# An antibody Fv against a putative pre-16S rRNA nuclease

The starting design is an antibody Fv that sits across a strand, a helix and the N-terminal region of its target, a putative pre-16S rRNA nuclease from Actinomycetes.

Target sequence: MILNNILSIDFGERYLGIAVRTEKTSIPIPINVVDSKNDEPISVVKKYVNEYQIQLIVIGYPIGLNNSKNRMTNLVDQFINELDTLNLEVHKIDERLSSKLFNNNKSDRIDDLSALEILESYLSQNE

Starting design: VH: QVQLVQSGAEVKKPGASVKVSCKAFGYTFTALYIHWVRQAPGQGLEWVGWINPDTGSTNYAQKFQGRVTMTRDTSISTAYMELSRLRSDDTAVYYCARFRDDSMAFAIWGQGTMVTVSS VL: DIQMTQSPSSVSASVGDRVTIACRASESIGSFLNWYQQRPGKAPQLLIYAASNLDSGVPSRFSGSGSGTDFTLTINSLQPEDFATYYCQQYLLGTFTFGGGTKLEIK

Co-folded model of the target and the binder:
Amino acid sequence: MILNNILSIDFGERYLGIAVRTEKTSIPIPINVVDSKNDEPISVVKKYVNEYQIQLIVIGYPIGLNNSKNRMTNLVDQFINELDTLNLEVHKIDERLSSKLFNNNKSDRIDDLSALEILESYLSQNE
Amino acid sequence: QVQLVQSGAEVKKPGASVKVSCKAFGYTFTALYIHWVRQAPGQGLEWVGWINPDTGSTNYAQKFQGRVTMTRDTSISTAYMELSRLRSDDTAVYYCARFRDDSMAFAIWGQGTMVTVSS
Amino acid sequence: DIQMTQSPSSVSASVGDRVTIACRASESIGSFLNWYQQRPGKAPQLLIYAASNLDSGVPSRFSGSGSGTDFTLTINSLQPEDFATYYCQQYLLGTFTFGGGTKLEIK
């Protein structure tokens, strides 16, 4: 049962991974990796929000194991402020023990797969 | 119990401002957005806007842009809506509301705050 | 903006009747529509979310159906406590537009 059209984000300083699950896709799919050198991340997200009629954004939230914020946490918080201008609610997904740990930290191609994992985590908790 | 408890009724003159409070209980206040919805006597429901309690970011319906200000105090789990330059047609019950955990549906409502604007 | 039209604006019915309330969106909203009940002097209460899902504690005599532009709330075997006003509400694209309401009066 589809309750919302959802876009998920794996945030990175240079690369931003995007996945969606909507009524039209029926299942979660990875859709893009945004290179911030080439495109403005918020503008690409806005394009997909309109294209896929997104109602909810979920974003990976990189908080420290002791629940302390670090530099990346603060950058994600700043990006959430930008996302709020899209007039959609933004939900955080705790990234601490995600499959991102298996990726050896290097990947041009896996950021949208990381976004897919974030989306699947949200769906398993809420749907 | 998850609930939203609002401040009491207000009577105001045209041109004044009103500030309504909404205190959250039974959940993490910063986890979900607080929405405001109003209802004039005998009329339907009208969405006013929302606040992200974590960041303080807001989104207002166009009709209220420039007259409404939403704020919060996370230390007391309380959201506020202030409406300025009041007119008689701002007379309404003002509700705060929150979504279900899993969908965009207003499952939790405050009891409402009647604001009466009369000369 | 998406406009929501409810019909009828009011209806009178007897206890035990089946009542149907319609809601039409000015453009397709998929299944992204909620239904609320508001008893006199009370805050609205969620009945149905995402067109057809009953909220917790809502009696099974309530049901919702539809997708796209045309939606229906049905009350089977009307009870005295169902005397209320019913609102539909769309939630596509971060806008939240309510229908004008349908007042249900018990004969």

Numbering runs sequentially along each chain. All structures and outcomes here come from computation, with no affinity measured.

Heavy CDR-H1 and CDR-H2 gather around target Asp84, Asn87 and Glu89, with a salt bridge from heavy Asp54 to target Lys92. CDR-H3 meets target Glu89, Leu3 and Asn4. The light chain covers the target's N-terminus, Glu23, Gln53 and Gln55. Each design is built on and compared with the template, meaning the best design so far.

## Design 1: heavy T55R

Heavy Thr55, in CDR-H2, lies against target Asn81 and hydrogen-bonds to Asp84. Binding to the target under T55R is predicted to be severely impaired. The variant has no reliable pose, so contacts cannot explain why arginine fares poorly in this background. The starting design stays the template.

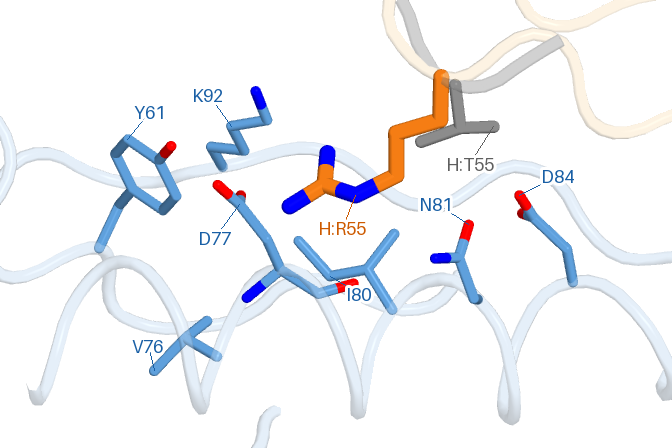
Heavy T55R laid onto the template's pose near target Asn81, Asp84 and Lys92, with the old side chain gray, the new one orange and target residues blue. Throughout, dashed lines are the polar contacts of just the one model drawn; the description keeps to bonds found in a majority of the models.

## Design 2: light G30K, L92K and L93S

Light Gly30, in CDR-L1, grazes target Glu23, while light Leu92 and Leu93, in CDR-L3, rest on target Gln53. The variant is expected to leave the Fv far less able to bind the target and is set aside. Its placement is uncertain. Losing the leucines' nonpolar packing may matter, but the mutations cannot be judged separately.

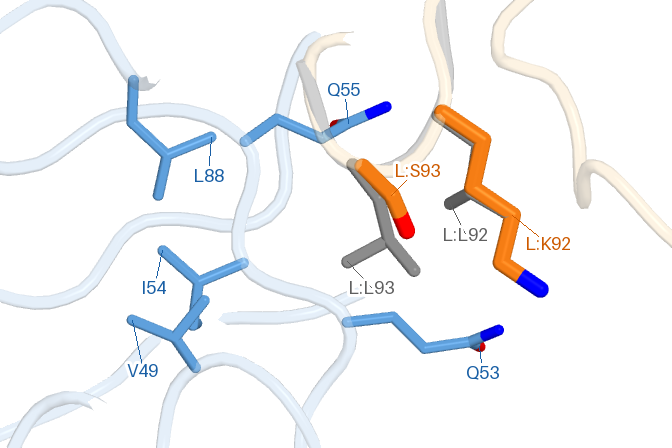
Light L92K and L93S laid onto the template's pose near target Gln53 and Gln55.

## Design 3: heavy W50E and S103H, light Y91H

Heavy Trp50 covers target Asp84 and Asn87, and heavy Ser103 touches target Leu3. Light Tyr91 hydrogen-bonds to the target's Leu3 backbone and engages Gln55. The variant's affinity is computed to be far lower than that of the template, which is kept. No dependable pose emerges. Repulsion between the new glutamate and target Asp84 is one possible cause.

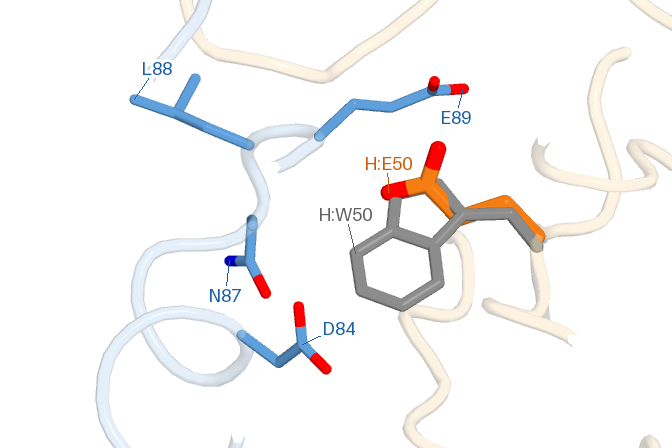
Heavy W50E laid onto the template's pose near target Asp84, Asn87 and Glu89.

## Design 4: light Y91S

Light Tyr91, in CDR-L3, bonds to the backbone of target Leu3, and meets target Gln55 through packing and its own backbone. Y91S gives a much poorer predicted binder than the template and is not adopted. The complex cannot be placed with confidence. This template may depend on contacts that a short serine cannot reach.

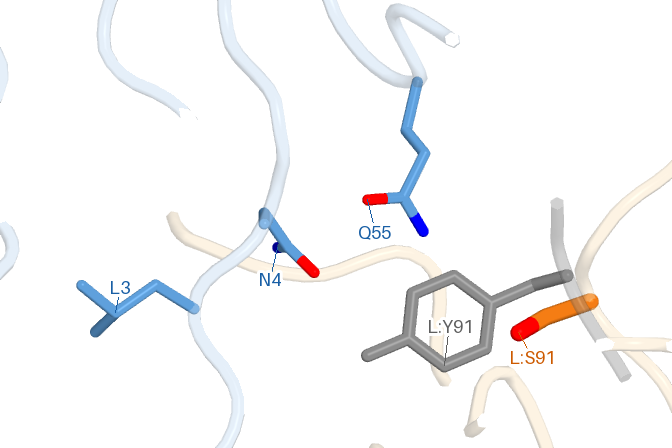
Light Y91S with target Leu3, Asn4 and Gln55.

## Design 5: heavy Y33N and D102S, light G30N

Heavy Tyr33, in CDR-H1, lies on target Glu89 and hydrogen-bonds to Asp84 and the Val90 backbone. Heavy Asp102 contacts target Asn4 and Asn126, and light Gly30 skims target Glu23. Binding under these mutations is predicted to be greatly impaired, so the template stands. There is no trustworthy pose, and the loss of the well-connected tyrosine is only a suspected cause.

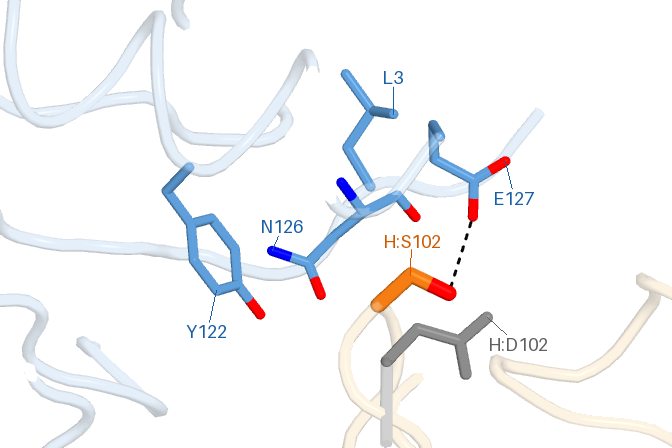
Heavy D102S with target Leu3, Tyr122, Asn126 and Glu127.

## Design 6: light L92N

Light Leu92 leans against target Gln53. The L92N variant is expected to be much less able to bind the target and is dropped. Its contacts cannot be assigned. Asparagine is close to leucine in size but polar, which suggests that this position benefits from a nonpolar surface against the glutamine.

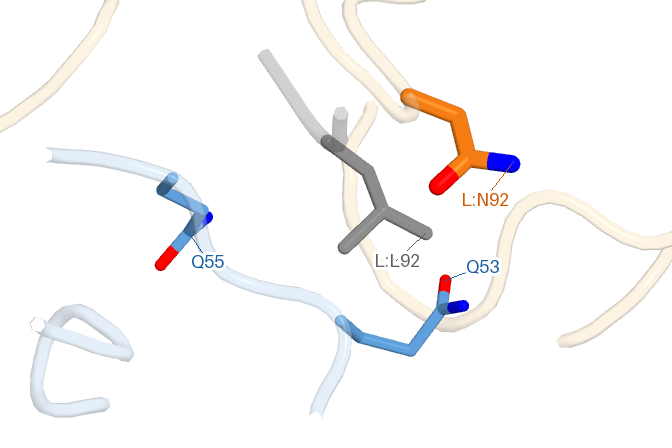
Light L92N with target Gln53 and Gln55.

## Design 7: heavy N59V

Heavy Asn59, in CDR-H2, both packs against and hydrogen-bonds to target Asn87. The N59V variant's predicted affinity is far below that of the template, which remains. The model does not settle on a pose. Valine's side chain cannot hydrogen-bond, and its branched shape may suit the target asparagine poorly.

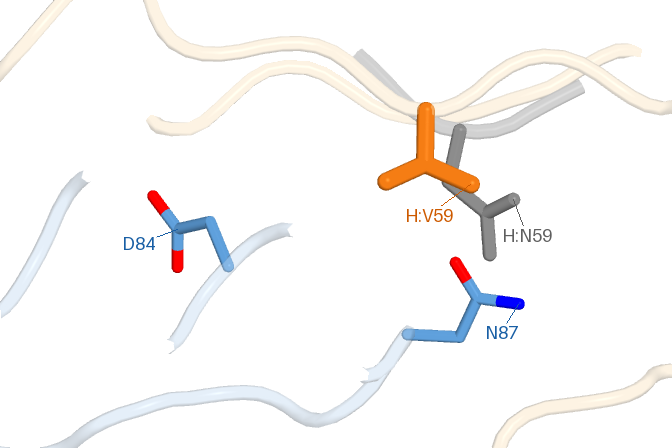
Heavy N59V with target Asp84 and Asn87.

## Design 8: heavy F99R

Heavy Phe99, in CDR-H3, presses against target Glu89. With F99R, the Fv is predicted to be a far better binder, and it becomes the template.

Arg99 forms a salt bridge with target Glu89, probably helping by giving the carboxylate a countercharge where it had faced a nonpolar ring. Nearby, heavy Asp102 gains contact with target Leu3. Heavy Met104 trades packing on target Gln55 for Glu89 and adds a backbone hydrogen bond to target Asn4.

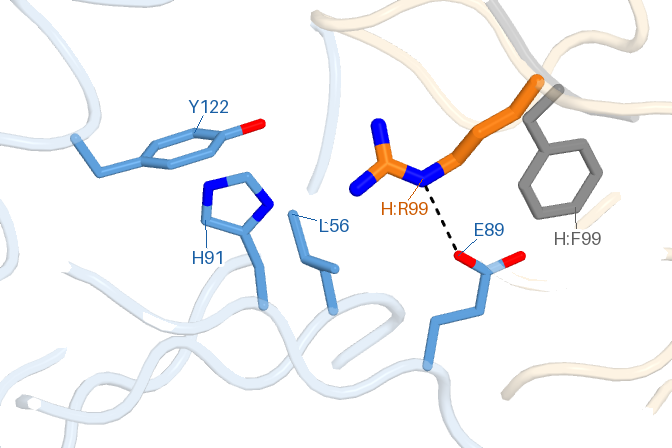
Heavy F99R with target Leu56, Glu89, His91 and Tyr122.

## Design 9: heavy T55R

In the template carrying heavy Arg99, heavy Thr55 still touches target Asn81 and bonds to Asp84. Binding under T55R is predicted to be improved, and the mutation is carried forward.

Arg55 forms a salt bridge with target Asp84 and lies along Ile80, while heavy Trp50 and Met104 pick up target Leu88 and Leu56, respectively. These gains seem to outweigh the nearby positive charge of target Lys92 and the lost contacts of heavy Tyr33 and Trp50 with target Asp84 and heavy His35 with target Glu89. Only F99R separates this design from design 1, so the effect of T55R depends on its background.

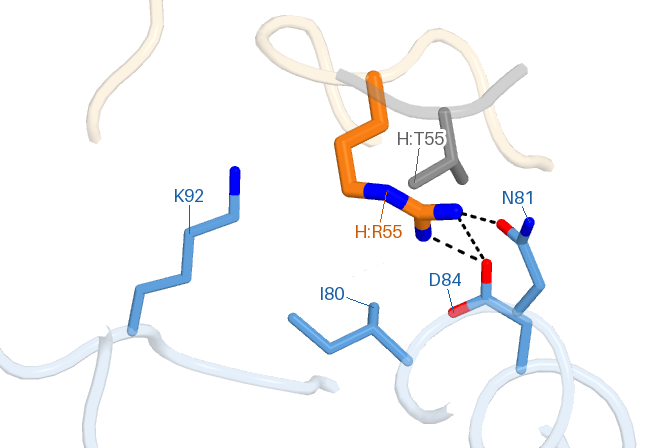
Heavy T55R with target Ile80, Asn81, Asp84 and Lys92.

## Design 10: heavy S103G

Heavy Ser103, in CDR-H3, sits against target Leu3. The S103G variant is expected to leave the Fv about as able to bind, so the template is unchanged. Glycine only brushes target Asn4, and heavy Asp102 loses its backbone bond to that residue. The serine side chain appears to contribute little.

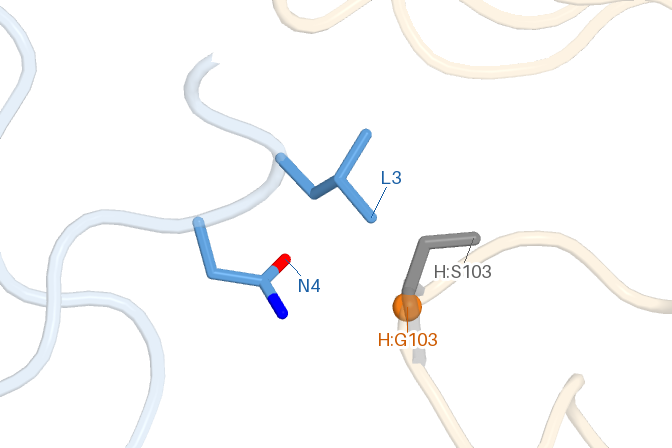
Heavy S103G with target Leu3 and Asn4.

## Design 11: heavy D101H

Heavy Asp101, in CDR-H3, makes only glancing contact with target Tyr122 and Asn126. The D101H variant's affinity is computed to be close to the template's, and it is not retained. Histidine packs against target Asn126, a contact that is probably too peripheral to matter.

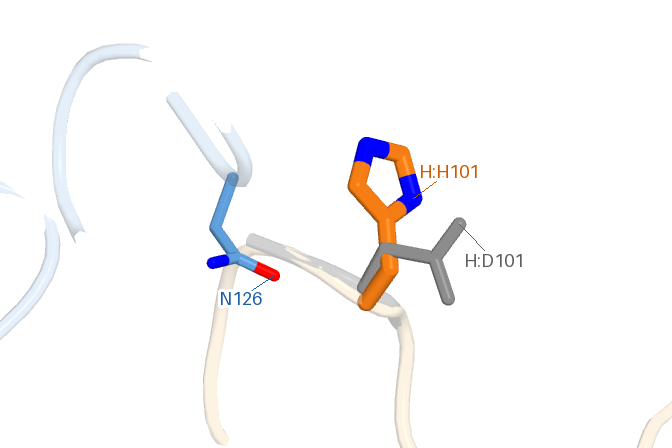
Heavy D101H with target Asn126.

## Design 12: heavy A31S and S57N, light Y91S

Heavy Ala31, in CDR-H1, has no consistent target contact, and heavy Ser57, in CDR-H2, now only grazes target Asp84. Light Tyr91 bonds to the target's Leu3 backbone and rests on Gln55. Together the mutations give a better predicted binder, and all three enter the template.

Heavy Ser31 skims target His91, heavy Asn57 packs against target Asp84, and the light Ser91 backbone bonds to target Gln55. Heavy Arg55 gains a hydrogen bond to the target's Val90 backbone, and heavy Arg99 and Met104 add packing on target Glu89 and Asn4, respectively. Light Ala50 loosens from target Leu3. Stronger heavy-chain anchoring may make light Tyr91 dispensable here, in contrast to design 4, but no single mutation can be credited.

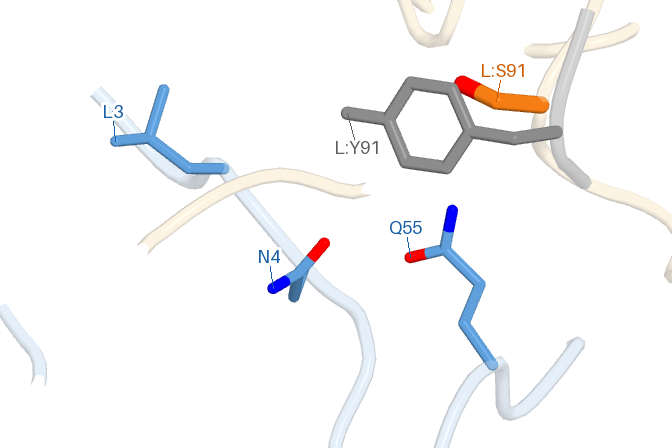
Light Y91S with target Leu3, Asn4 and Gln55.

## Design 13: heavy Y33L, W50S and M104T

Heavy Tyr33 contacts target Glu89 and the Val90 backbone, and heavy Trp50 lies on target Asn87. Heavy Met104 nestles among target Asn4, Gln55, Leu56 and Glu89. Binding under these mutations is predicted to be severely impaired, and the template is kept. No reliable pose is available. Shrinking three large side chains plausibly removes too much packing, though each one's share is unknown.

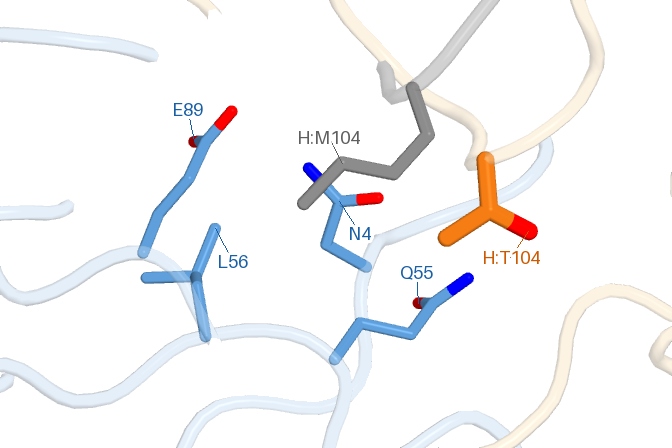
Heavy M104T with target Asn4, Gln55, Leu56 and Glu89.

## Design 14: heavy S103N

In this template, heavy Ser103 scarcely reaches target Leu3 and Asn4. The S103N variant is expected to bind about as well and is not carried forward. Asparagine packs against target Leu3, and heavy Tyr33 and Asp101 gain target His91 and Asn126, respectively. However, heavy Arg99 and Met104 lose packing on target Glu89, and Met104 also leaves target Leu56. The changes may cancel.

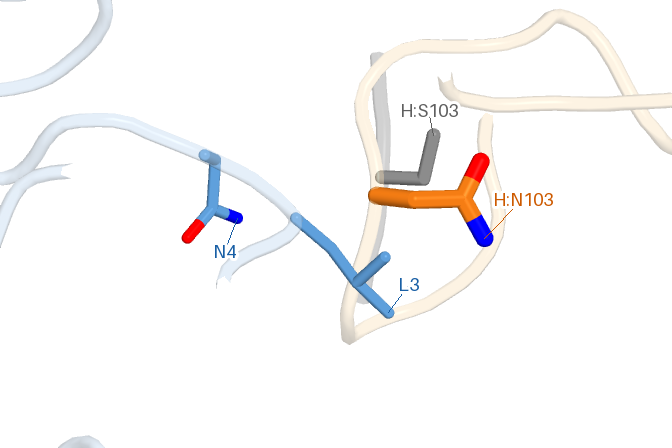
Heavy S103N with target Leu3 and Asn4.

## Design 15: heavy D101R

Heavy Asp101 remains at the fringe of target Tyr122 and Asn126. The D101R variant's modelled affinity is close to that of the template, which stays. Arginine lies against target Asn126, while light Phe32 loses its packing on target Leu3. Together with D101H, this suggests that charge matters little at this position.

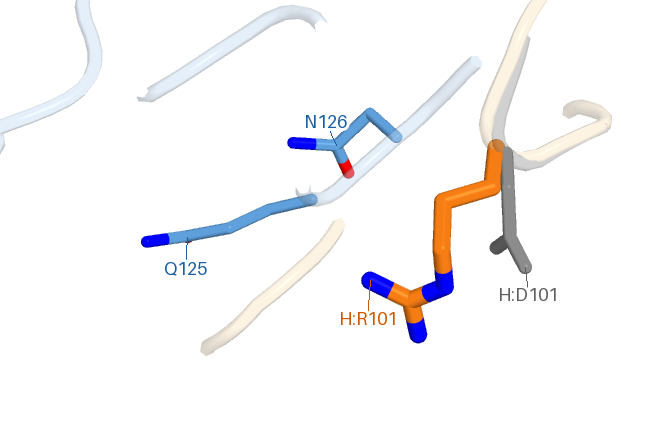
Heavy D101R with target Gln125 and Asn126.

## Design 16: heavy R99Y, light S31Y and L92R

Heavy Arg99 pairs with target Glu89 and hydrogen-bonds to Tyr122. Light Ser31 bonds to target Glu23 through both backbone and side chain, and light Leu92 rests on target Gln53 and Gln55. The combination makes a much poorer predicted binder and is discarded.

Heavy Tyr99 packs against target Glu89 and hydrogen-bonds to it, but offers no countercharge. Light Tyr31 touches target Ile2 and Glu23, exchanging the Glu23 hydrogen bonds for bonding to the Ile2 backbone. Light Arg92 keeps only target Gln53. Heavy Arg55 also loses its bond to target Val90, and heavy Asp102 its hold on target Asn4 and Glu127. The missing salt bridge probably contributes, though it is not isolated here.

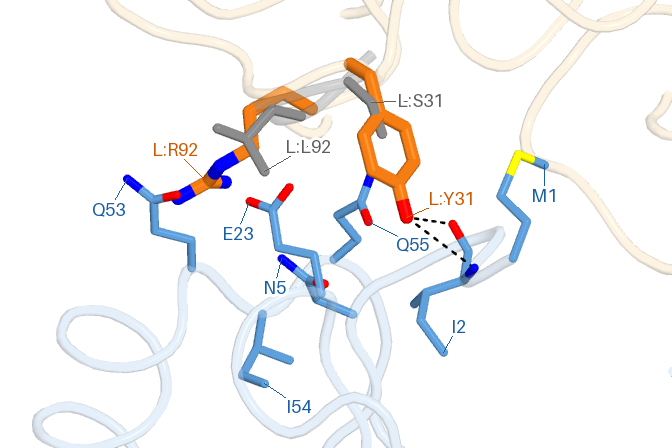
Light S31Y and L92R with target Ile2, Glu23, Gln53 and Gln55.

## Design 17: heavy D102S and M104V, light A50F

Heavy Asp102 lies against target Leu3 and Glu127, with a backbone bond to Asn4. Heavy Met104 spans target Asn4, Gln55, Leu56 and Glu89, and light Ala50, in CDR-L2, brushes target Leu3. Binding under these mutations is predicted to be greatly impaired, leaving the template in place.

Heavy Ser102 only grazes target Leu3 and Asn126, and heavy Val104 retains just target Gln55. Light Phe50 reaches target Ile2 and Glu23, while light Phe32 loses target Leu3. The added ring apparently cannot offset the thinner CDR-H3 packing, and may itself be disruptive.

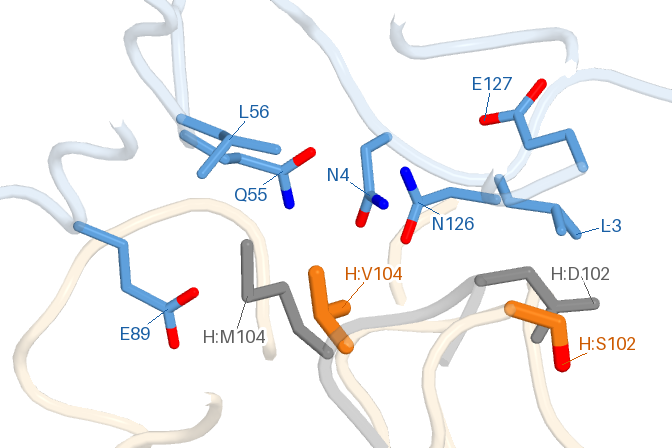
Heavy D102S and M104V with target Leu3, Asn4, Gln55, Leu56, Glu89 and Glu127.

## The final design

Design 12 is the best overall, carrying heavy A31S, T55R, S57N and F99R with light Y91S. It is predicted to bind far better than the starting design, and its interface is modelled with confidence.

Final sequence: VH: QVQLVQSGAEVKKPGASVKVSCKAFGYTFTSLYIHWVRQAPGQGLEWVGWINPDRGNTNYAQKFQGRVTMTRDTSISTAYMELSRLRSDDTAVYYCARRRDDSMAFAIWGQGTMVTVSS VL: DIQMTQSPSSVSASVGDRVTIACRASESIGSFLNWYQQRPGKAPQLLIYAASNLDSGVPSRFSGSGSGTDFTLTINSLQPEDFATYYCQQSLLGTFTFGGGTKLEIK

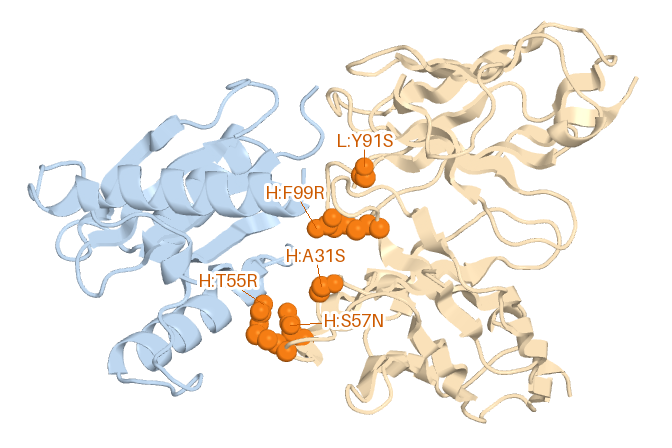
The final complex, with the target pale blue, the binder pale orange and the side chains that differ from the start as orange spheres.

## What this target wants from a binder

The predictions favor positive charges facing the target's acidic patch. Arginine at heavy 99, paired with target Glu89, gives the clearest gain. With it in place, arginine at heavy 55, paired with target Asp84, adds more. Heavy Asp54 supplies the opposite charge for target Lys92.

Around these pairs, the favored design keeps aromatics at heavy 33 and 50, aspartate at heavy 102 and a long, flexible nonpolar side chain at heavy 104, although these are changed only in combinations. Single mutations support asparagine at heavy 59 beside target Asn87 and leucine at light 92 beside target Gln53. Light Ser31 offers a small hydrogen-bonding partner to target Glu23, and light Phe32, never varied, covers the target's N-terminal segment.

Heavy 101 and 103 tolerate the substitutions tried, without predicted gain. The predictions argue against shrinking several packing residues at once, making light 92 polar or charged, and introducing heavy Arg55 or light Ser91 alone into the starting design. Both residues belong to the best design, so a mutation needs to be judged in the background that will carry it.